Nanobody replacements against small ribosomal subunit protein uS19

The starting design is a nanobody (VHH) of 114 residues that sits on uS19 with all three CDR loops in contact. All structures and outcomes described here are computed predictions that have not been verified by measurement.

Target sequence: MPRSIKKGPFVDNHLIKKVEKAVAGNDKRPIKTWSRRSMIVPEMVGLTIAVHNGRLHVPVYVTENMVGYKLGEFAATRTFRGHSGDRKAKGAEESKASE

Starting binder: QVQLVESGGGLVQVGGSLRLSCVVSGSISRGYIIGWYRQAPGKRREMVADIFPTGKTNYAGSVKGRFTISRDNAKKTSYLQMNNVKPEDTGVYYCRLFSFYLYWGQGTQVTVSS

Co-folded model of the target and the binder:
């Protein structure tokens, strides 16, 4: 029973084309997309994908740890009344410094 | 069209070593994760190891320290070095390529004998 060929990741065709073009041309400019449902695949690592959350395109810098998740998981759709704006932490500053 | 061909499977004694190879053919970018999965009779297919284009590796806990995955991007080939093999390592080993699409090889049998 051949089960091994099925179940690929879902990536919208228009996003595939944009990523392929960016990779081929070594273009690091952000790629805009509305495709929240597309899975993050290895070809996207190192790119910035600006994912629409219903109001604006949220820039998502794709890292290896994100592969396998959906793009929408990194571009929140919910407007939160004041909670997320207080998220200043040493870890964030330290991560920025250690670039 | 992308195809994966595994080789190097066979019979190996407990404590021995075996090296599996997976050759990727066809037109594909180098931005893919390649991995090895295995399936013992009556069990589900499980991840053994995978390797990113950057050389980053991940291993199942049951094989850490015994197996080593590597890749040669120029040859489009992945290797799984299996050392100190155990009876529980017996099964069909599949190469998997994860990219925009998911590709599997046909599998190669590894049998660990005492």
């Amino acid at each position: 029973m051949p089960r091994s060929i099925k179940k690929g990741p879902f990536v919208d065709n228009h996003l595939i084309k944009k990523v392929e073009k960016a990779v081929a041309g070594n273009d690091k400019r952000p790629i805009k997309t509305w495709s929240r449902r597309s899975m993050i695949v290895p070809e996207m690592v190192g790119l910035t994908i600006a994912v629409h959350n219903g109001r604006l395109h949220v820039p998502v810098y794709v890292t290896e740890n994100m592969v396998g998740y959906k793009l929408g998981e990194f571009a929140a759709t919910r407007t939160f009344r004041g909670h997320s704006g207080d998220r200043k932490a040493k870890g964030a500053e330290e991560s920025k410094a250690s670039e | 069209q992308v195809q994966l061909v595994e080789s190097g499977g066979g019979l190996v004694q407990v404590g021995g070593s075996l090296r599996l190879s997976c050759v990727v053919s066809g037109s594909i970018s180098r931005g893919y994760i390649i991995g090895w999965y295995r399936q013992a009779p009556g069990k589900r297919r499980e991840m053994v190891a995978d390797i990113f284009p950057t050389g980053k590796t991940n291993y199942a806990g049951s094989v850490k320290g015994r197996f080593t995955i590597s890749r040669d991007n120029a040859k489009k080939t992945s290797y799984l070095q299996m050392n100190n093999v155990k009876p529980e390592d017996t099964g069909v080993y599949y190469c998997r390529l994860f990219s925009f699409y998911l590709y599997w090889g046909q599998g190669t049998q590894v049998t660990v004998s005492s």

Numbering runs sequentially along each chain, without an antibody scheme. In CDR3, binder F100 occupies a largely hydrophobic pocket formed by target V11, I16, V19, E20, V41 and E43. Binder F98 rests against target P9, M39, P42 and V67, and binder L102 against target K7 and G8. In CDR1, G31 and I33 meet target E43 and P42 respectively, while F52, T54 and K56 of CDR2 gather around target E64. Each mutant is made from, and compared with, the best design so far, called the template.

For the F100I mutant, predicted binding to the target deteriorates. Binder F100 fills the pocket and hydrogen bonds through its backbone to target E43, whereas the mutant cannot be placed reliably. A smaller, branched side chain may be a poor substitute for the flat ring.

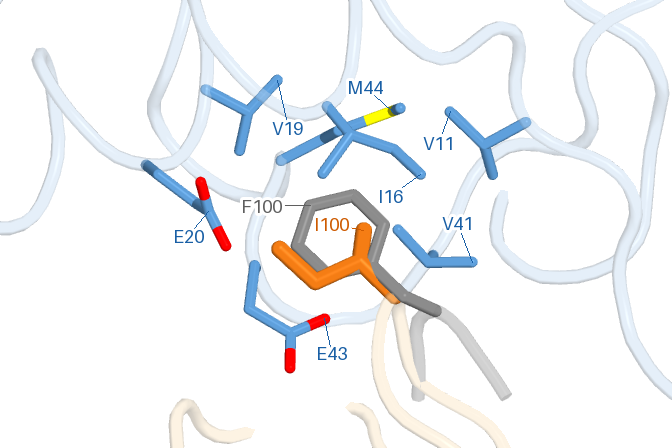
F100I near target V11, I16, V19 and V41, with the old side chain gray, the new one orange and target residues blue. Dashes in these pictures mark polar contacts in a single prediction; a bond that most other predictions lack is treated as absent in the text.

S99K in the binder is expected to lower affinity sharply. The serine only brushes target P9, V41, P42 and E43, and with lysine no dependable pose emerges. Although target E43 offers an opposite charge, there may be too little room for a long side chain.

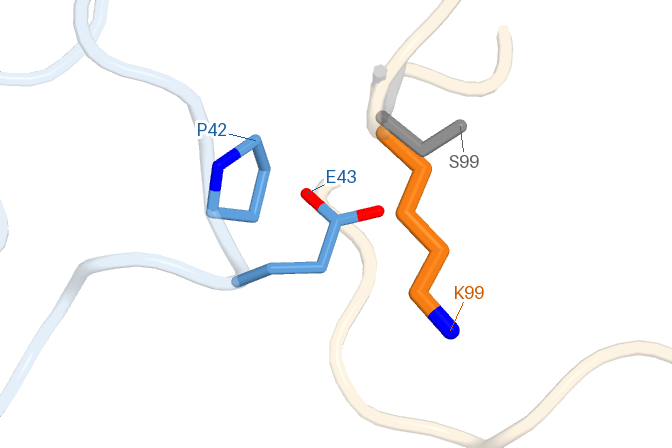
S99K beside target P42 and E43.

The G31L mutant shows greatly reduced binding in the prediction. Binder G31 shares a backbone hydrogen bond with target E43, and the mutant's placement is uncertain. In this template, adding a side chain may disturb that close approach of the backbones.

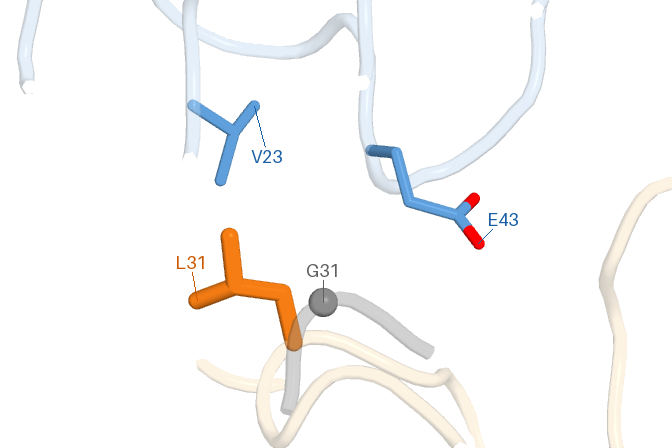
G31L near target V23 and E43, with the mutant laid onto the template's pose.

Modelled binding strength for the T54A, F98H, Y101V mutant seems far lower than for the template. The replacements remove the hydroxyl that bonds to target E64, put a polar ring in place of the phenyl against target M39, P42 and V67, and shorten a residue that grazes target P9 and I16. No reliable pose results, and the loss cannot be assigned to any single change.

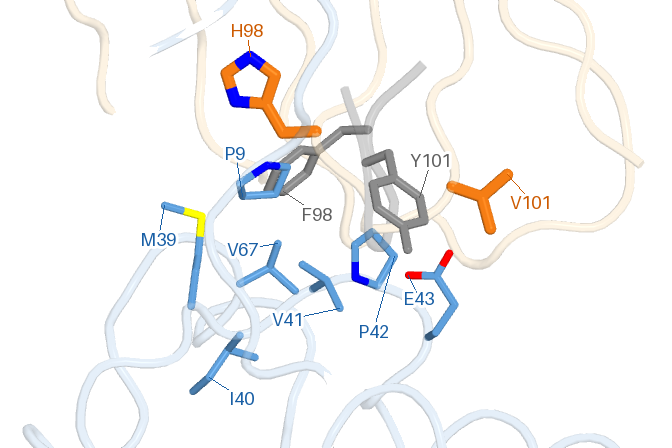
F98H and Y101V with target P9, M39, P42 and V67.

What F100Y does to predicted binding, relative to the template, is reduce it. Tyrosine keeps the ring that lies among target V11, I16, V19 and V41, yet the mutant has no well-defined placement. Its added hydroxyl is plausibly costly to bury among these nonpolar side chains.

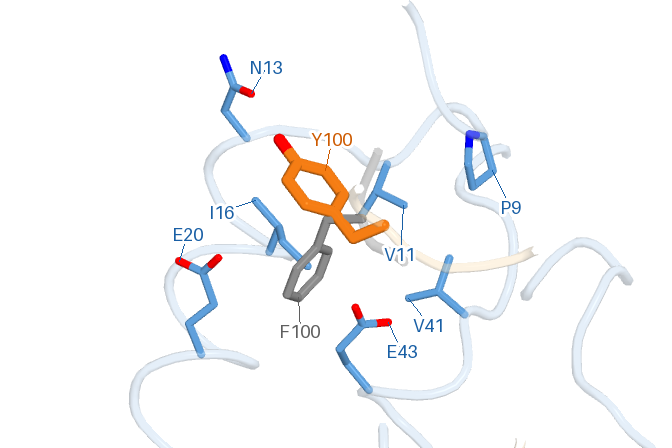
F100Y with target V11, I16, E20 and V41.

In terms of computed binding, S99R makes the binder far inferior to the template. The serine's light contact around target P42 and E43 gives way to an uncertain pose. Arginine behaves as lysine does, suggesting that this position tolerates length or positive charge poorly.

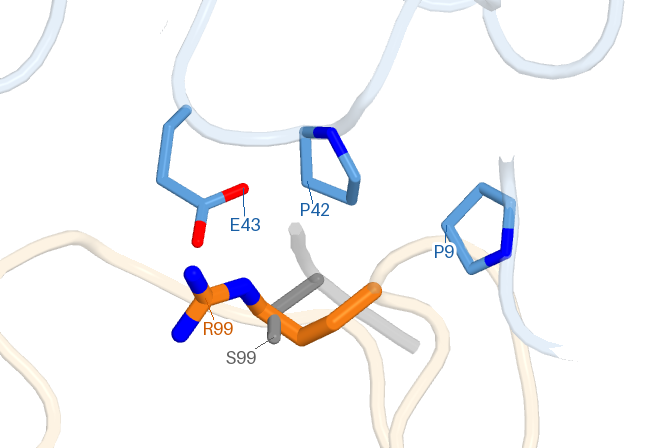
S99R near target P9, P42 and E43, with the mutant laid onto the template's pose.

For the T54S mutant, predicted binding improves. Serine keeps the side-chain hydrogen bond that threonine makes to target E64, and the backbone of binder S54 now bonds to that glutamate too. Losing the methyl group may let the loop settle closer to the carboxylate. T54S is carried into the template.

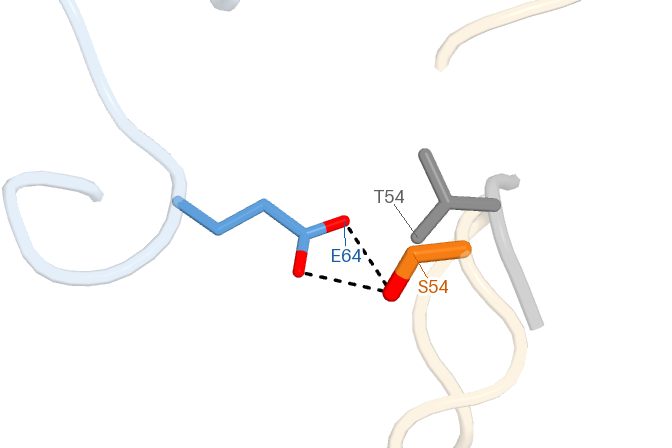
T54S beside target E64.

G31L, made on the template carrying S54, is expected to lower affinity greatly. The glycine still has its backbone bond to target E43, and the leucine mutant again lacks a trustworthy pose. The change in CDR2 apparently does nothing to accommodate leucine in CDR1.

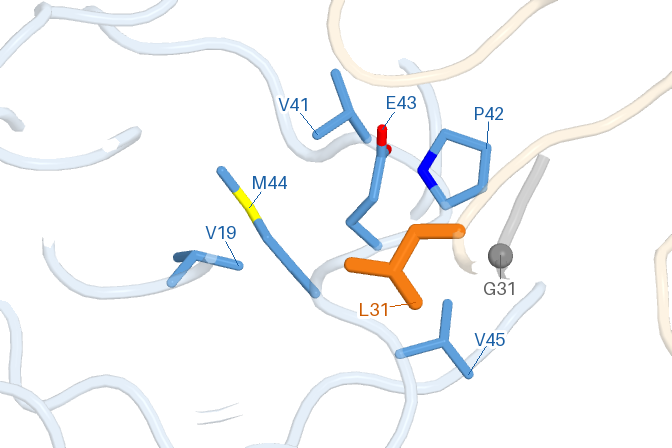
G31L near target V41, P42 and E43, with the mutant laid onto the template's pose.

The F52K, S54N, F100H mutant shows much weaker predicted binding. It alters both the ring and the serine that engage target E64, and offers the hydrophobic pocket a more polar histidine. The complex cannot be modelled with confidence, and any of these replacements could be responsible.

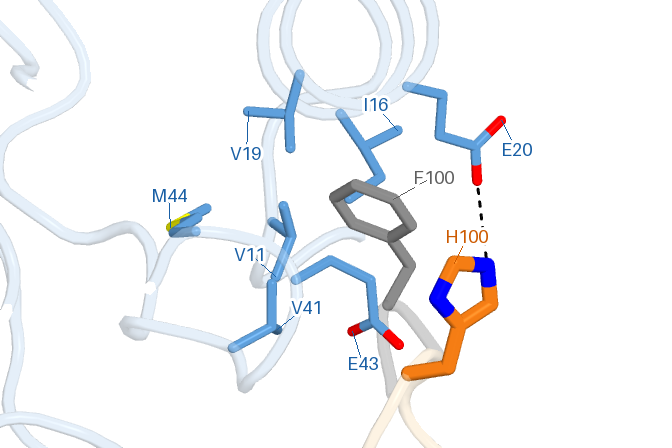
F100H among target V11, I16, V19 and V41.

Computed binding strength for the G31Y, F52S, L102H mutant seems far below the template's. A bulky ring replaces the glycine bonded to target E43, the ring against target E64 is removed, and histidine replaces the leucine beside target K7 and G8. The pose is uncertain, and the effects cannot be separated.

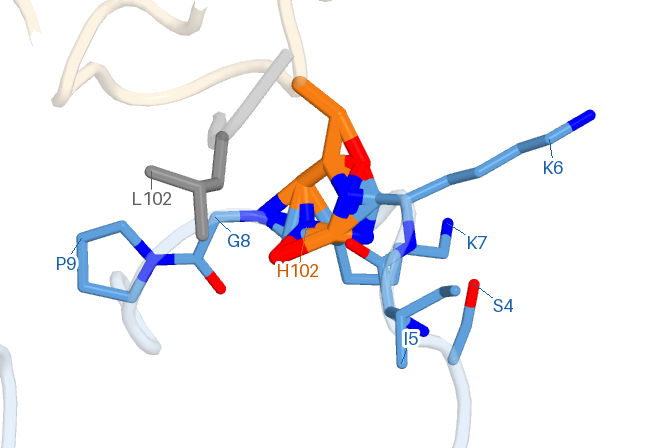
L102H alongside target K6, K7, G8 and P9.

What L102E does to predicted binding is improve it. Where leucine leans on target K7 and G8, glutamate forms a backbone-to-backbone hydrogen bond with K7 and lies against target F10. Binder S99 also gains a hydrogen bond to target E43. An acidic residue may suit this lysine-rich stretch, although no salt bridge appears and the gain could come from the backbone pairing. L102E joins T54S in the template.

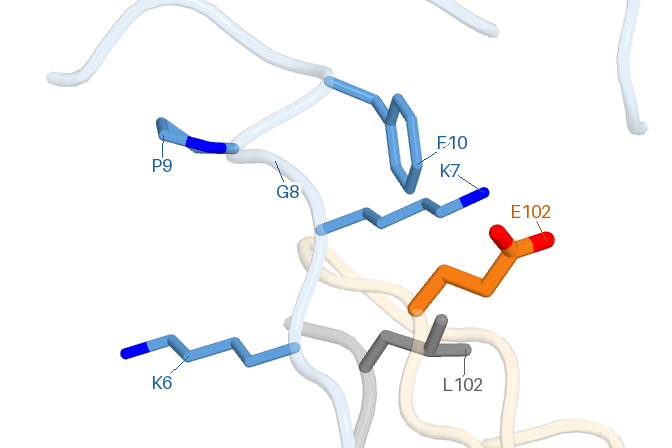
L102E alongside target K6, K7, G8 and F10.

In terms of modelled binding, K56R leaves the binder far inferior to the template. Binder K56 forms a salt bridge with target E64 in this template, whereas arginine only skims target E64 and N65. A new contact between binder I33 and target V67 does not compensate. Since the charge is unchanged, the shape of lysine probably matters.

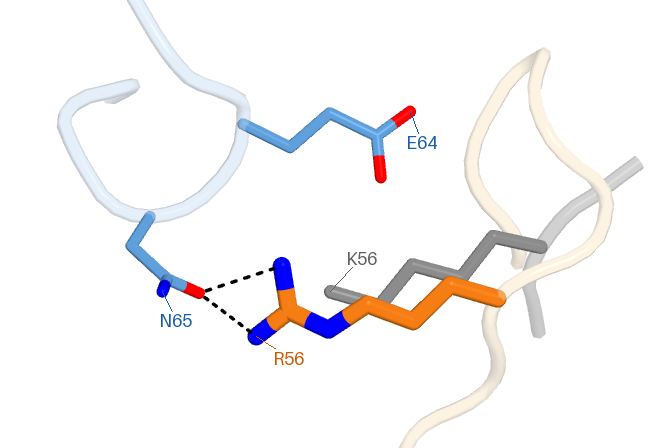
K56R near target E64 and N65.

For G31L on the template carrying S54 and E102, predicted binding deteriorates. Here the glycine makes only glancing contact with target P42 and E43. Leucine reaches target V23 and E43, but binder F98 loses its contact with target M39, so the gain in CDR1 may come at the expense of CDR3.

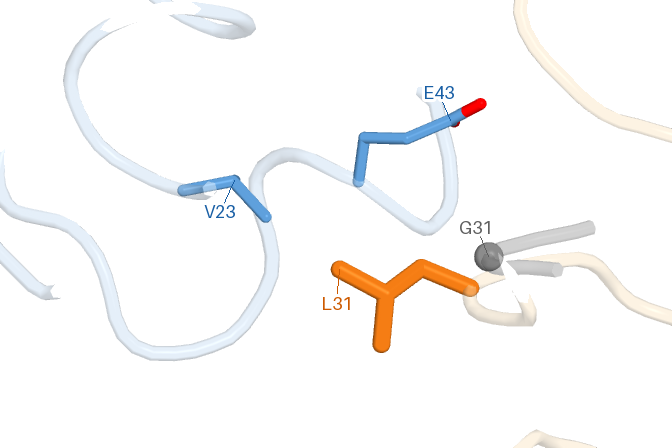
G31L beside target V23 and E43.

R30S, G31L and I33V together are expected to raise affinity. Binder position 30 has no lasting target contact before or after, L31 lies against target V23 and E43, and V33 keeps the isoleucine's contact with target P42. Binder Q106 gains a hydrogen bond to the backbone of target R3. Because G31L alone is unfavorable on the same template, one or both of its companions make the difference, perhaps by letting the loop accommodate leucine. All three enter the template.

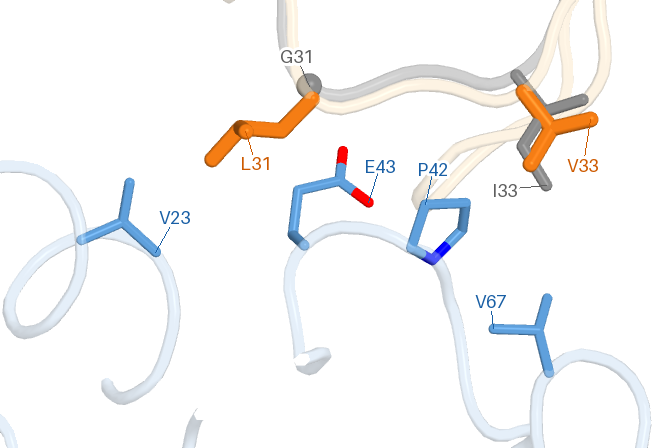
G31L and I33V with target V23, P42, E43 and V67.

The F100L mutant shows greatly reduced binding in the model. Leucine still touches target I16, V19, E20, V41 and E43, but the binder adopts a different pose. The contact with target V11 and the backbone pairing that F100 now has with target F10 are lost, and the backbone bonds to target E43 instead. Hydrophobicity alone seems insufficient for this pocket.

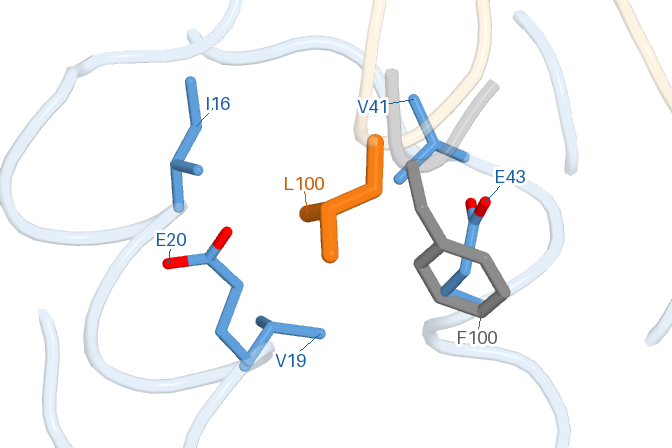
F100L among target I16, V19, E20 and V41, with the old binder laid onto the new pose.

Predicted binding strength for the V33Y mutant seems far lower than for the template. Valine sits against target P42, while tyrosine finds no consistent contact. The ring is probably too large for a site that accepts valine or isoleucine.

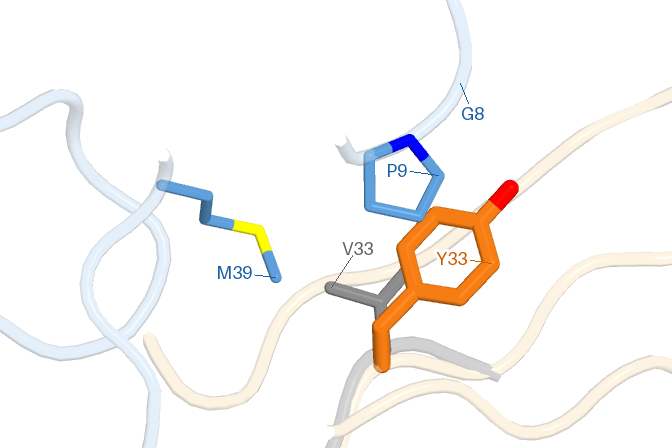
V33Y with target G8, P9 and M39, with the old binder laid onto the new pose.

What F100Y does to computed binding on this template is reduce it sharply. Tyrosine stays against target V11 and I16 but gives up the rest of the pocket, and its backbone bonds to target E43 in place of F10. Binder F98 gains contact with target P9, but binder L4, V33 and K56 lose their interactions with target S4, P42 and E64 respectively. The hydroxyl seems to keep the ring from seating, with effects across the interface.

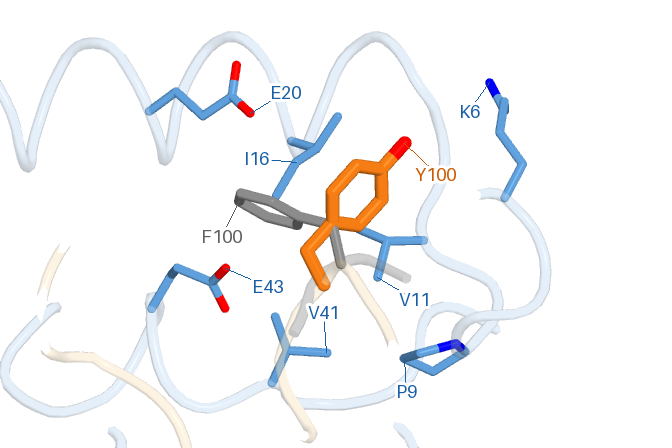
F100Y with target V11, I16, E20, V41 and E43.

In terms of predicted binding, F100G makes the binder far inferior to the template. Glycine removes the whole side chain from between target V11, I16, V19 and V41, and no convincing pose remains, presumably because nothing fills the pocket.

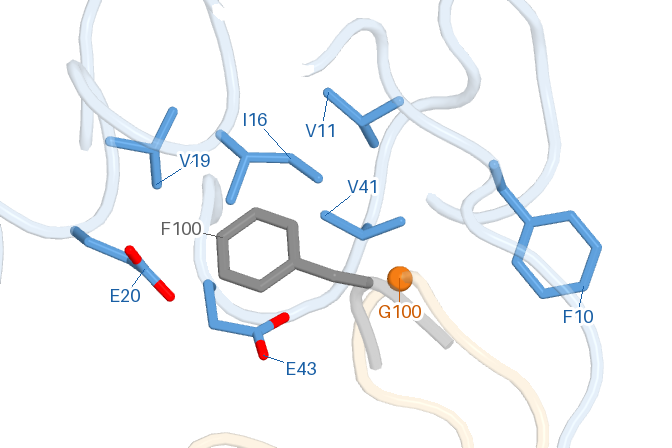
F100G near target F10, V11, I16 and V41, with the mutant laid onto the template's pose.

The best design carries R30S, G31L, I33V, T54S and L102E. It is predicted to bind far better than the starting design, and its interface is modelled with confidence.

Final binder: QVQLVESGGGLVQVGGSLRLSCVVSGSISSLYVIGWYRQAPGKRREMVADIFPSGKTNYAGSVKGRFTISRDNAKKTSYLQMNNVKPEDTGVYYCRLFSFYEYWGQGTQVTVSS

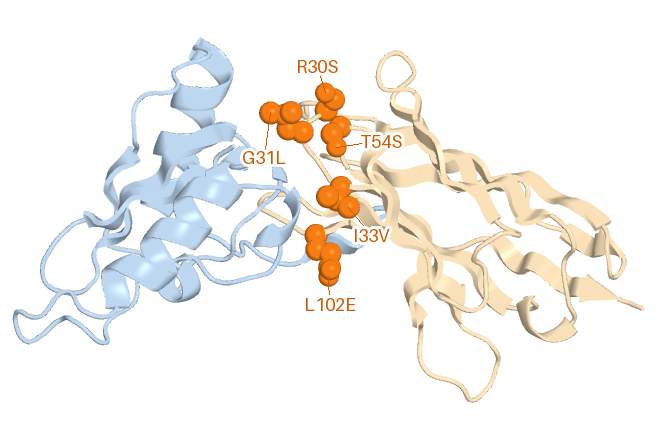
The final complex, with the target pale blue, the binder pale orange and side chains that differ from the start as orange spheres.

The predictions favor an interface built around phenylalanine at binder position 100, in the pocket lined by target V11, I16, V19 and V41, with binder F98 covering target F10, M39, V41, P42 and V67 nearby. They also favor hydrogen bonding along the target's N-terminal stretch, where binder E102, W104, L4 and Q106 meet target K7, I5, S4 and R3 respectively. Around target E64, the preferred set is binder F52, a small hydroxyl side chain at 54 and lysine at 56. Target P42 suits a compact aliphatic residue at binder position 33, and leucine at 31 is favored only in the company of S30 and V33. The changes to avoid in the binder are smaller or more polar residues at 100, long basic residues at 99, tyrosine at 33 and arginine at 56.